# Reading a minibinder interface on an invasion associated locus B protein

The surface this binder covers is mostly made of strands, where aromatic and methionine side chains lie among charged ones, with loops at the edges. It belongs to an invasion associated locus B family protein from Rhodopseudomonas palustris. The binder has 64 residues in three helices.

Target sequence: MIHRHLLLGLLSAAAVAASPCAASAQDAKAKKYAEVGGWTVESYSMDGQYMRCGAIVPGAVKIAFEKSAEGWTVVVPTTLKTIPDEIKGSVELDGKAAKASFYGGDAGRVMTFLKDPQIKALRTAKSFVVKAGQETTPVPLAGIDAALRKAAECDGKGG

Starting binder sequence: MTLLEEYQEALEELKKADKPEYKIIYAKFAFASPTLPIEEFKKVLRILIEVIKEILKELEEEKK

Predicted starting complex, target first:
């Protein structure tokens, strides 16, 4: 019999209703690290422990380049209602396609890992197109050189 | 050792073993962290650690 759990659940619901703005401030922390070239660079931590930095494309908050101990990823939106564990596709840098696998979660976005030579080429690239399965996302590149340098600096300092 | 550190060490072992699952697991970690309350995110971390340990255990059994 679990009667005490039901009573505690009711008390917690009342406390949540009393302070909705305070509840929204309890999530994992995203902290602004810098703004450069129109890009926002953020660091993400949990309980004061650094996880990663991300450079968010101007005007496209669902497109970002992220840097962590696992390397670089590019994150793009998806319209898929159910995201498979792995989606085949490509990244196309100045018209040159390279095969890529994309990985998702419950956030309406997918990511692929980028190698250091791809990141270096992106800093002076004229076009970058992400193809995750049937979805094509051209990535705006204005200001990207400064943004990627700043995200790398952010990661190197641990946010 | 903190929960985040335990996850990071486990993931690094999976990456060293060249198991493609580390990318799937990293994406689940990364996409959960900005969207969940911290206590729910910690539950996700514990699950991911258990999954990694099971994969690594299967690798050790395969070496026999």
């Amino acid at each position: 019999m679990i009667h005490r759990h039901l009573l505690l659940g009711l008390l917690s619901a009342a406390a949540v209703a009393a302070s909705p703005c305070a509840a929204s401030a309890q999530d994992a922390k995203a902290k602004k690290y810098a703004e450069v070239g129109g890009w926002t660079v953020e660091s993400y931590s949990m309980d004061g422990q650094y996880m990663r930095c991300g450079a968010i494309v101007p005007g496209a908050v669902k497109i970002a380049f992220e840097k962590s101990a696992e390397g670089w990823t590019v994150v793009v939106p998806t319209t898929l209602k159910t995201i498979p564990d792995e989606i085949k596709g490509s990244v196309e840098l100045d018209g040159k396609a390279a095969k890529a696998s994309f990985y998702g979660g419950d956030a309406g976005r997918v990511m692929t890992f980028l190698k250091d030579p791809q990141i270096k080429a992106l800093r002076t690239a004229k076009s970058f197109v992400v193809k995750a399965g049937q979805e094509t996302t051209p990535v705006p590149l204005a200001g990207i050189d400064a943004a990627l340098r700043k995200a790398a600096e952010c990661d190197g300092k641990g946010g | 050792m903190t929960l985040l550190e335990e996850y990071q060490e486990a993931l690094e072992e999976l990456k060293k073993a060249d198991k493609p699952e580390y990318k799937i697991i990293y994406a689940k970690f990364a996409f959960a962290s900005p969207t969940l309350p911290i206590e729910e995110f910690k539950k996700v971390l514990r699950i991911l650690i258990e999954v990694i340990k099971e994969i690594l255990k299967e690798l050790e059994e395969e070496k026999k």

All structures and binding changes here come from computer prediction, not laboratory measurement. Each design makes one substitution in the best design so far and is compared with it.

## Design 1: glutamate 5 to glutamine

Q: Binder Glu5, in the first helix, only grazes target Gln49. What does removing its charge do?

A: Predicted binding hardly changes. Gln5 grazes the same residue, so the charge seems unimportant here. The starting design stays.

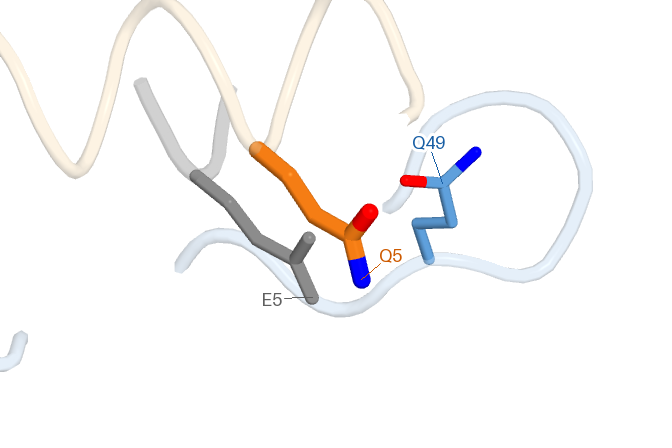
Glutamate 5 to glutamine near Gln49, with the old side chain gray, the new one orange and target residues blue. Each close-up shows one of several predicted models, with close polar atoms joined by dashes; some don't hold up in repeat predictions, and the text doesn't count them.

## Design 2: alanine 27 to tyrosine

Q: Binder Ala27, in the second helix, rests against target Tyr103 and Met111. How does a large aromatic ring fare?

A: It is expected to hurt badly. Tyr27 adds packing and a backbone hydrogen bond at target Phe113, but binder Ile24 and Lys28 lose target Asp85, and binder Tyr26 loses target Met111. The ring probably wedges the helix away.

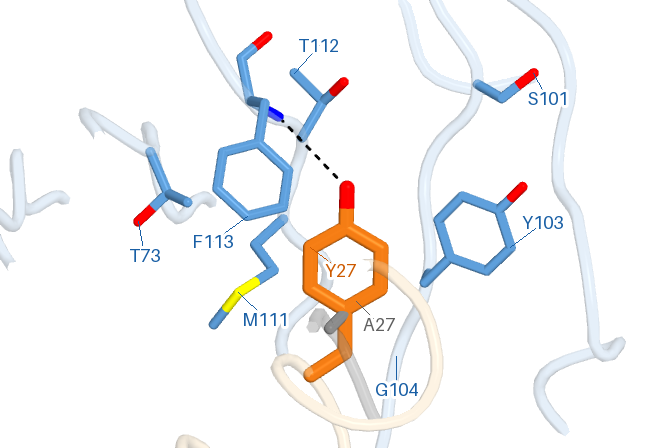
Alanine 27 to tyrosine among target Tyr103, Met111 and Phe113.

## Design 3: phenylalanine 31 to tyrosine

Q: Binder Phe31, in the second helix, nestles among target Val75, Gly104, Gly105, Ala107, Arg109, Val110 and Met111. What follows from adding a hydroxyl?

A: Expect it to hurt severely. Tyr31 keeps only target Gly105 and Ala107, suggesting that this snug, largely nonpolar pocket cannot house the hydroxyl.

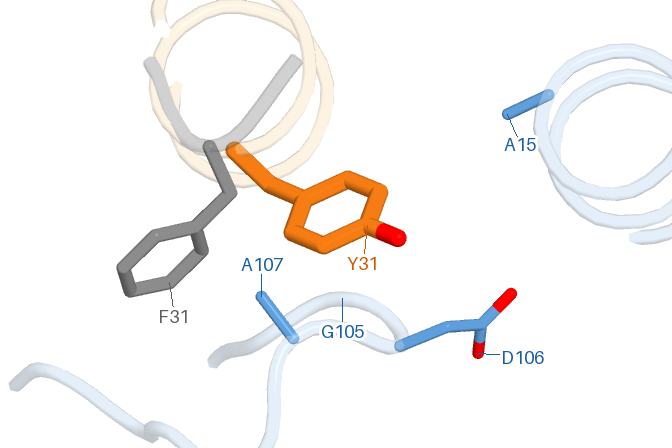
Phenylalanine 31 to tyrosine beside target Gly105 and Ala107.

## Design 4: lysine 42 to arginine

Q: Binder Lys42, in the third helix, forms a salt bridge with target Asp47. Does arginine behave differently?

A: No real change is expected. Arg42 makes the same bridge, so either positive side chain appears to serve. Lysine stays.

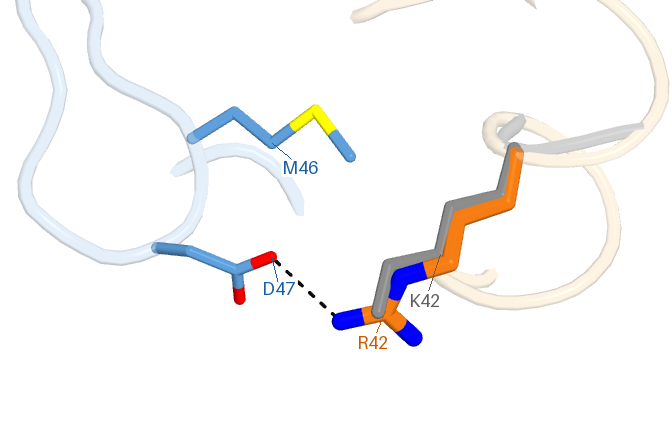
Lysine 42 to arginine near target Met46 and Asp47.

## Design 5: leucine 11 to phenylalanine

Q: Binder Leu11, in the first helix, lies against target Glu70. What does an aromatic replacement do?

A: The prediction is about even, and leucine stays. Phe11 touches the same glutamate and finds no new partner. Binder Thr2 loses its packing against target Gln49, and binder Lys28 its bridge to target Asp85, without evident cost.

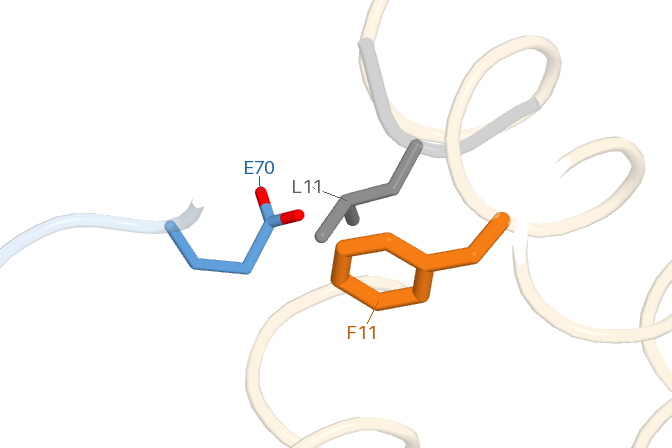
Leucine 11 to phenylalanine beside target Glu70.

## Design 6: alanine 30 to proline

Q: The backbone of binder Ala30, in the second helix, hydrogen-bonds to target Arg52. What happens with proline?

A: This is expected to hurt greatly, and the model cannot place the binder reliably. Proline lacks the amide hydrogen a helix needs, so it may distort this central segment.

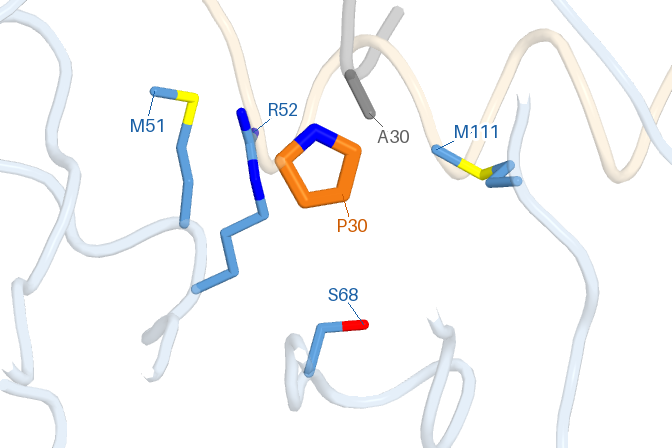
Alanine 30 to proline, overlaid on the earlier pose near target Met51, Arg52 and Met111.

## Design 7: alanine 27 to isoleucine

Q: How does a branched side chain fare where binder Ala27 meets target Tyr103 and Met111?

A: Isoleucine is expected to hurt sharply. No trustworthy binding pose emerges, so there are no new contacts to read. As with tyrosine, crowding is a plausible cause.

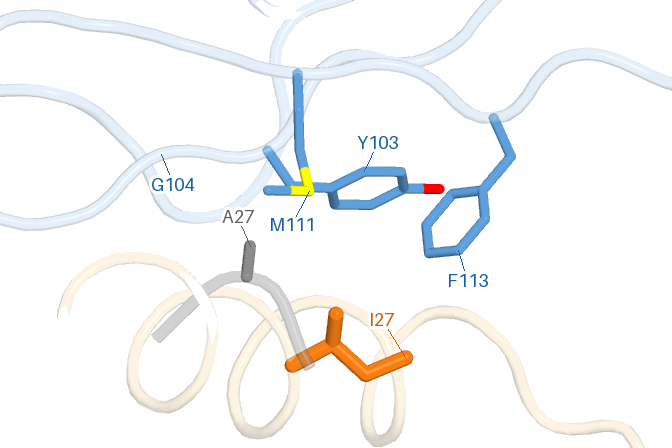
Alanine 27 to isoleucine, overlaid on the earlier pose near target Tyr103 and Met111.

## Design 8: phenylalanine 31 to tryptophan

Q: Binder Phe31 occupies the pocket that includes target Val75, Val110 and Met111. What does a double ring do there?

A: It is expected to hurt, though less than tyrosine. Trp31 leaves those residues and touches target Ala15, Gly105 and Asp106. Both replacements are larger than phenylalanine, so the pocket probably has little spare room.

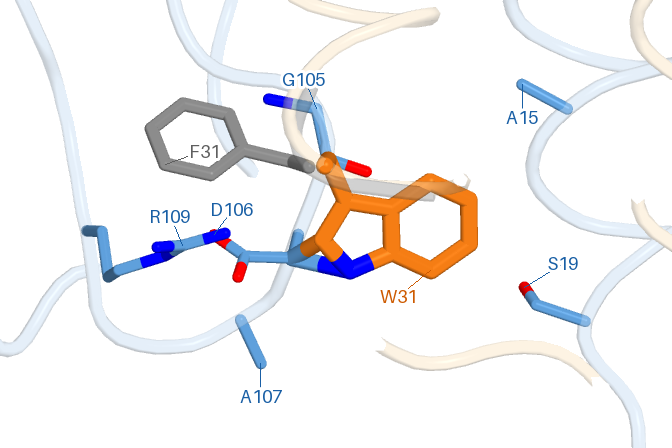
Phenylalanine 31 to tryptophan near target Ala15, Gly105 and Asp106.

## Design 9: proline 34 to aspartate

Q: Binder Pro34, near the end of the second helix, just brushes target Arg52 and Arg109. What does a negative charge do?

A: The substitution is expected to help, and this becomes the best design so far. Asp34 bridges to both arginines, while the backbones of binder Ser33 and Leu36 gain hydrogen bonds to target Lys29. The attraction apparently outweighs repulsion from nearby target Glu66.

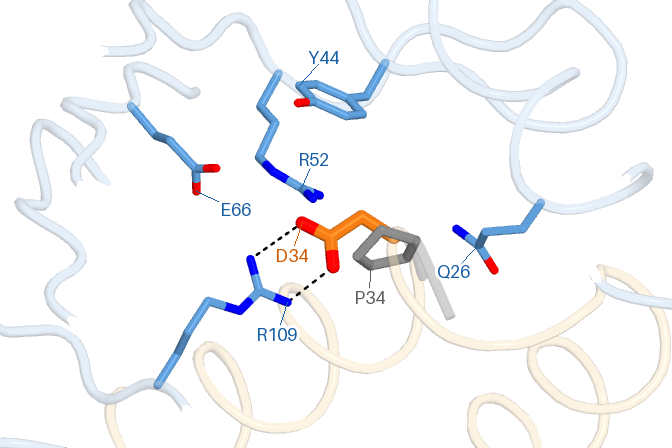
Proline 34 to aspartate among target Arg52, Glu66 and Arg109.

## Design 10: phenylalanine 29 to tyrosine

Q: Binder Phe29, in the second helix, leans on target Met51. Does a hydroxyl matter here?

A: Binding is expected to stay much the same. Tyr29 keeps the contact, so this site seems to have room for the hydroxyl. Phenylalanine remains.

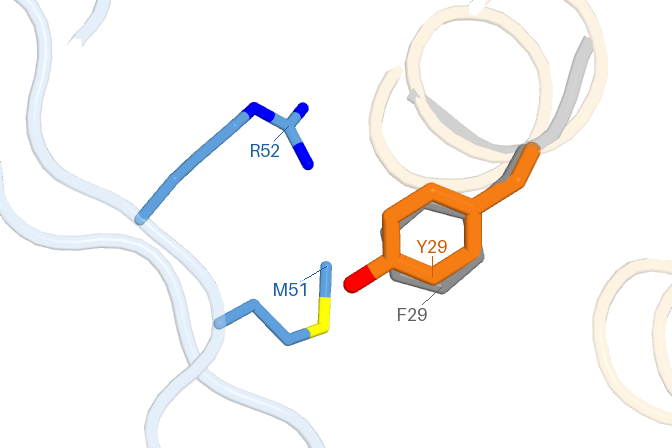
Phenylalanine 29 to tyrosine beside target Met51 and Arg52.

## Design 11: proline 37 to serine

Q: Binder Pro37, in the loop before the third helix, skims target Gln26 and Lys29. How does serine compare?

A: The two are predicted to be about equal, and proline stays. Ser37 has no consistent target partner, but there was little contact to lose.

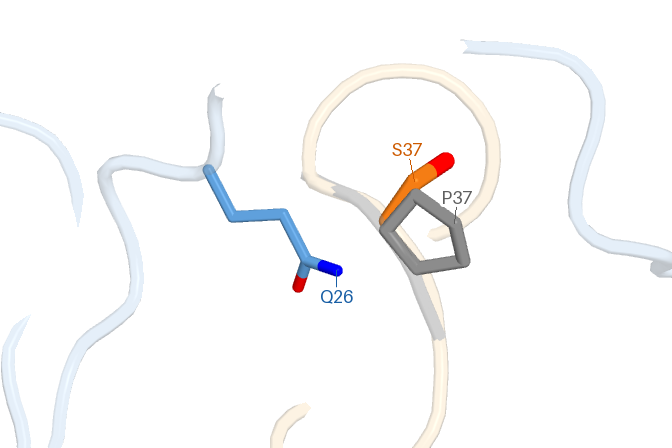
Proline 37 to serine near target Gln26.

## Design 12: threonine 35 to alanine

Q: Binder Thr35 ends the second helix, its backbone hydrogen-bonded to target Gln26. What does trimming its side chain do?

A: It is expected neither to help nor to hurt. Ala35 only brushes target Asp106 and Arg109, so the bond to Gln26 appears dispensable. Threonine is retained.

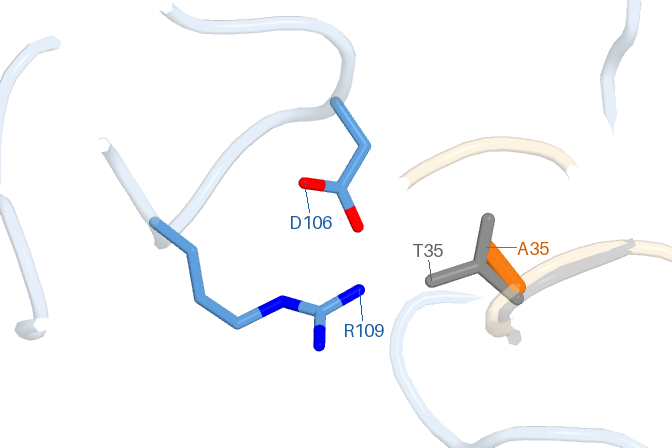
Threonine 35 to alanine near target Asp106 and Arg109.

## Design 13: phenylalanine 29 to proline

Q: What happens when proline replaces binder Phe29, the ring that lies on target Met51?

A: Proline is expected to hurt heavily, and no dependable pose is found. Tyrosine was tolerated, so the likely causes are a disrupted helix, the missing ring, or both.

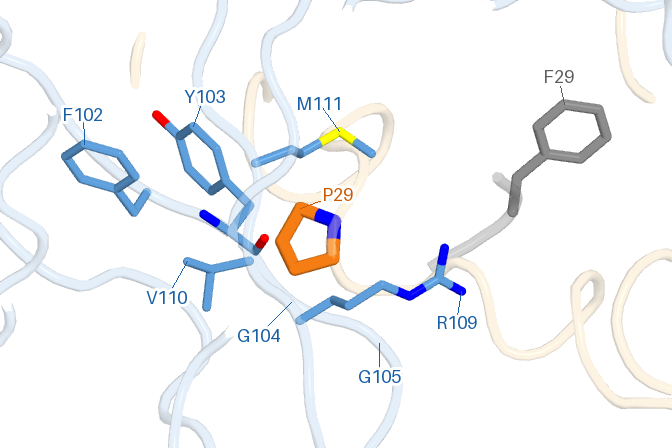
Phenylalanine 29 to proline, overlaid on the earlier pose with target Tyr103, Arg109 and Met111.

## Design 14: lysine 28 to glutamine

Q: Binder Lys28, in the second helix, pairs with target Asp85. How does a neutral amide fare?

A: This substitution is expected to hurt a great deal. Gln28 instead meets target Leu8, Leu11 and Ser12. Binder Ile24, Ala30 and Phe31 lose contacts with target Asp85, Arg52 and Val75, respectively. Design 5 lost the same salt bridge harmlessly, so a wider shift of the helix may be responsible.

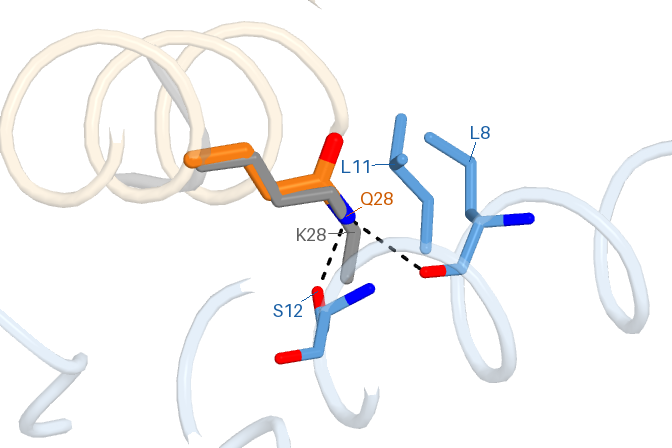
Lysine 28 to glutamine near target Leu8, Leu11 and Ser12.

## Design 15: proline 20 to arginine

Q: Binder Pro20, at the start of the second helix, has no regular target partner. What does a long, positive side chain do?

A: Arginine is expected to help, and it joins Asp34 in the best design so far. Arg20 lies against target Glu86 and forms a salt bridge with it. Elsewhere, binder Val51 gains target Leu8, while binder Tyr26 loses its hydrogen bond to target Ser68. Reaching the acidic loop may explain the gain.

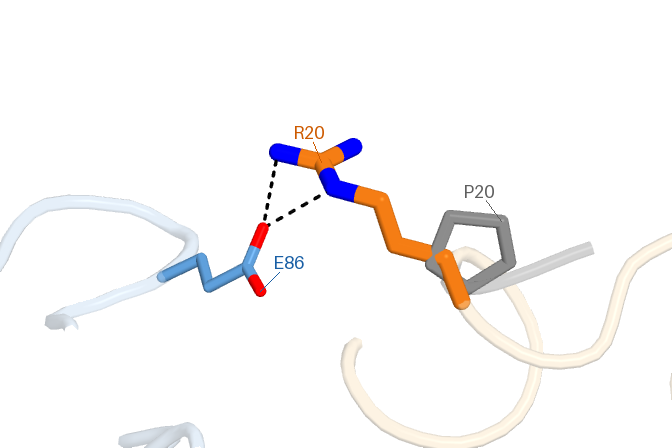
Proline 20 to arginine beside target Glu86.

## Design 16: arginine 20 to methionine

Q: Binder Arg20 now pairs with target Glu86. What if the side chain is long but uncharged?

A: Little difference is expected, and arginine stays. Met20 only grazes target Glu86 and Tyr103. Binder Asp34 picks up target Tyr44 and Arg52, while binder Lys28 loses its bridge to target Asp85. The Glu86 bridge thus seems inessential, and the earlier gain may owe more to replacing proline with a long side chain.

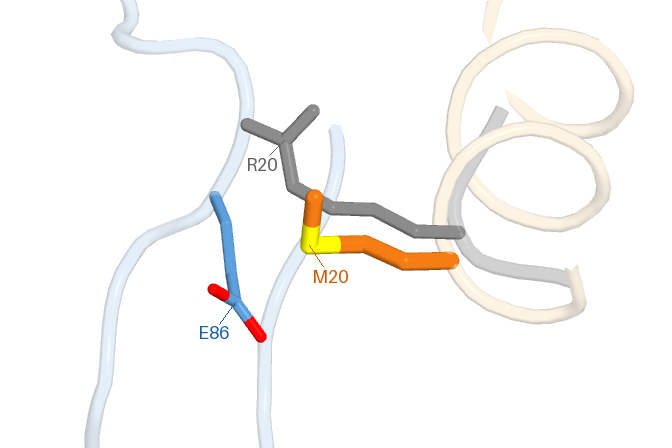
Arginine 20 to methionine beside target Glu86.

## Design 17: alanine 27 to phenylalanine

Q: With Arg20 and Asp34 in place, binder Ala27 still rests on target Tyr103 and Met111. How does a ring without a hydroxyl fare?

A: It is expected to hurt markedly. Phe27 adds target Thr73, Thr112 and Phe113, but binder Arg20, Tyr26 and Phe31 lose packing against target Glu86, Met111 and Val75, respectively. Bulk at this position again seems to displace its neighbors.

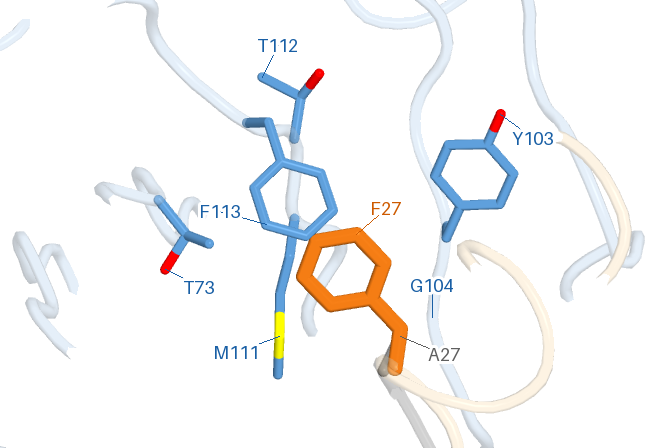
Alanine 27 to phenylalanine among target Thr73, Tyr103, Met111 and Phe113.

## Design 18: proline 37 to serine

Q: In the best design so far, the binder's loop residue Pro37 sits against target Cys21. What does serine do in this setting?

A: The prediction is again essentially unchanged, so proline remains. Ser37 merely skims target Lys29, suggesting that the Cys21 contact contributes little.

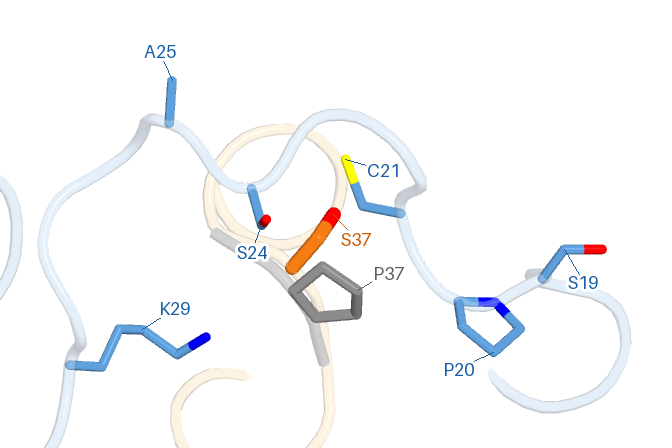
Proline 37 to serine near target Cys21 and Lys29.

## Design 19: alanine 27 to isoleucine

Q: Binder Ala27 touches target Tyr103 and Met111. How does isoleucine fare alongside Arg20 and Asp34?

A: It is expected to hurt, though less severely than in design 7. Ile27 adds target Gly104 and Phe113. Binder Tyr26 regains target Ser68 but loses Met111, and binder Lys28 loses its bridge to target Asp85. The extra bulk probably shifts the helix.

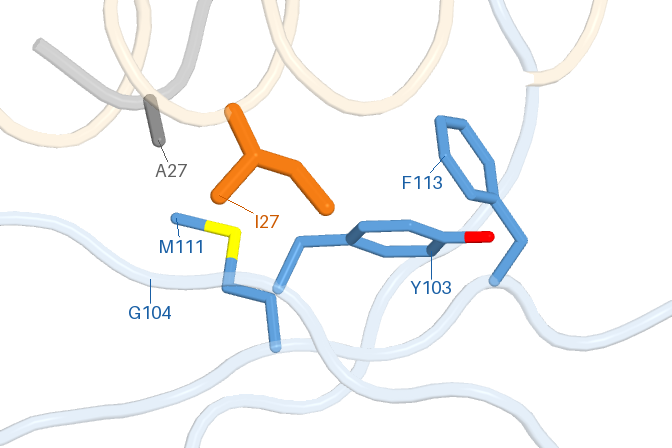
Alanine 27 to isoleucine among target Tyr103, Gly104, Met111 and Phe113.

## The best design overall

Design 15 is the best, carrying proline 34 to aspartate and proline 20 to arginine. It is predicted to bind far better than the starting design, with a confidently modelled interface.

Final binder sequence: MTLLEEYQEALEELKKADKREYKIIYAKFAFASDTLPIEEFKKVLRILIEVIKEILKELEEEKK

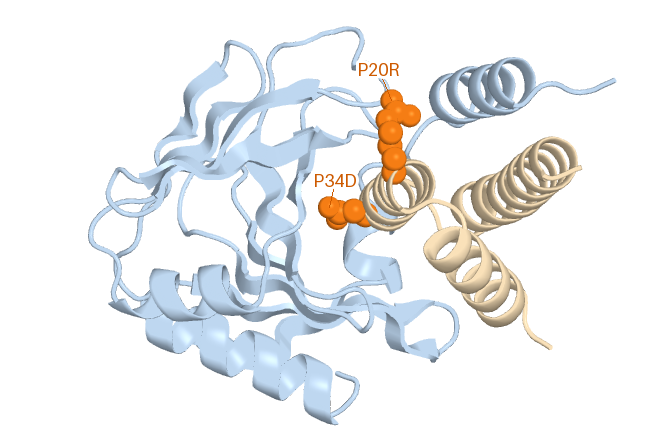
The final complex, with the target pale blue, the binder pale orange and the substituted side chains Arg20 and Asp34 as orange spheres.

## What this target wants from a binder

The predictions favor an unbroken second helix seated closely on the target's strands. Binder position 27 should stay small, like alanine, against target Tyr103 and Met111. Position 31 favors phenylalanine in the pocket by target Val75 and Met111, while position 29 accepts phenylalanine or tyrosine against target Met51.

Around that core, they favor aspartate at binder position 34 near target Arg52 and Arg109, lysine over glutamine at 28 near target Asp85, and a long side chain, arginine or methionine, at 20 near target Glu86. Lysine or arginine at 42 pairs with target Asp47. Binder positions 5, 11, 35 and 37 tolerate the substitutions tried.

Avoid proline at binder positions 29 and 30, and extra bulk at 27 or 31. In these models, enlarging a closely seated side chain can cost more than its new contacts provide.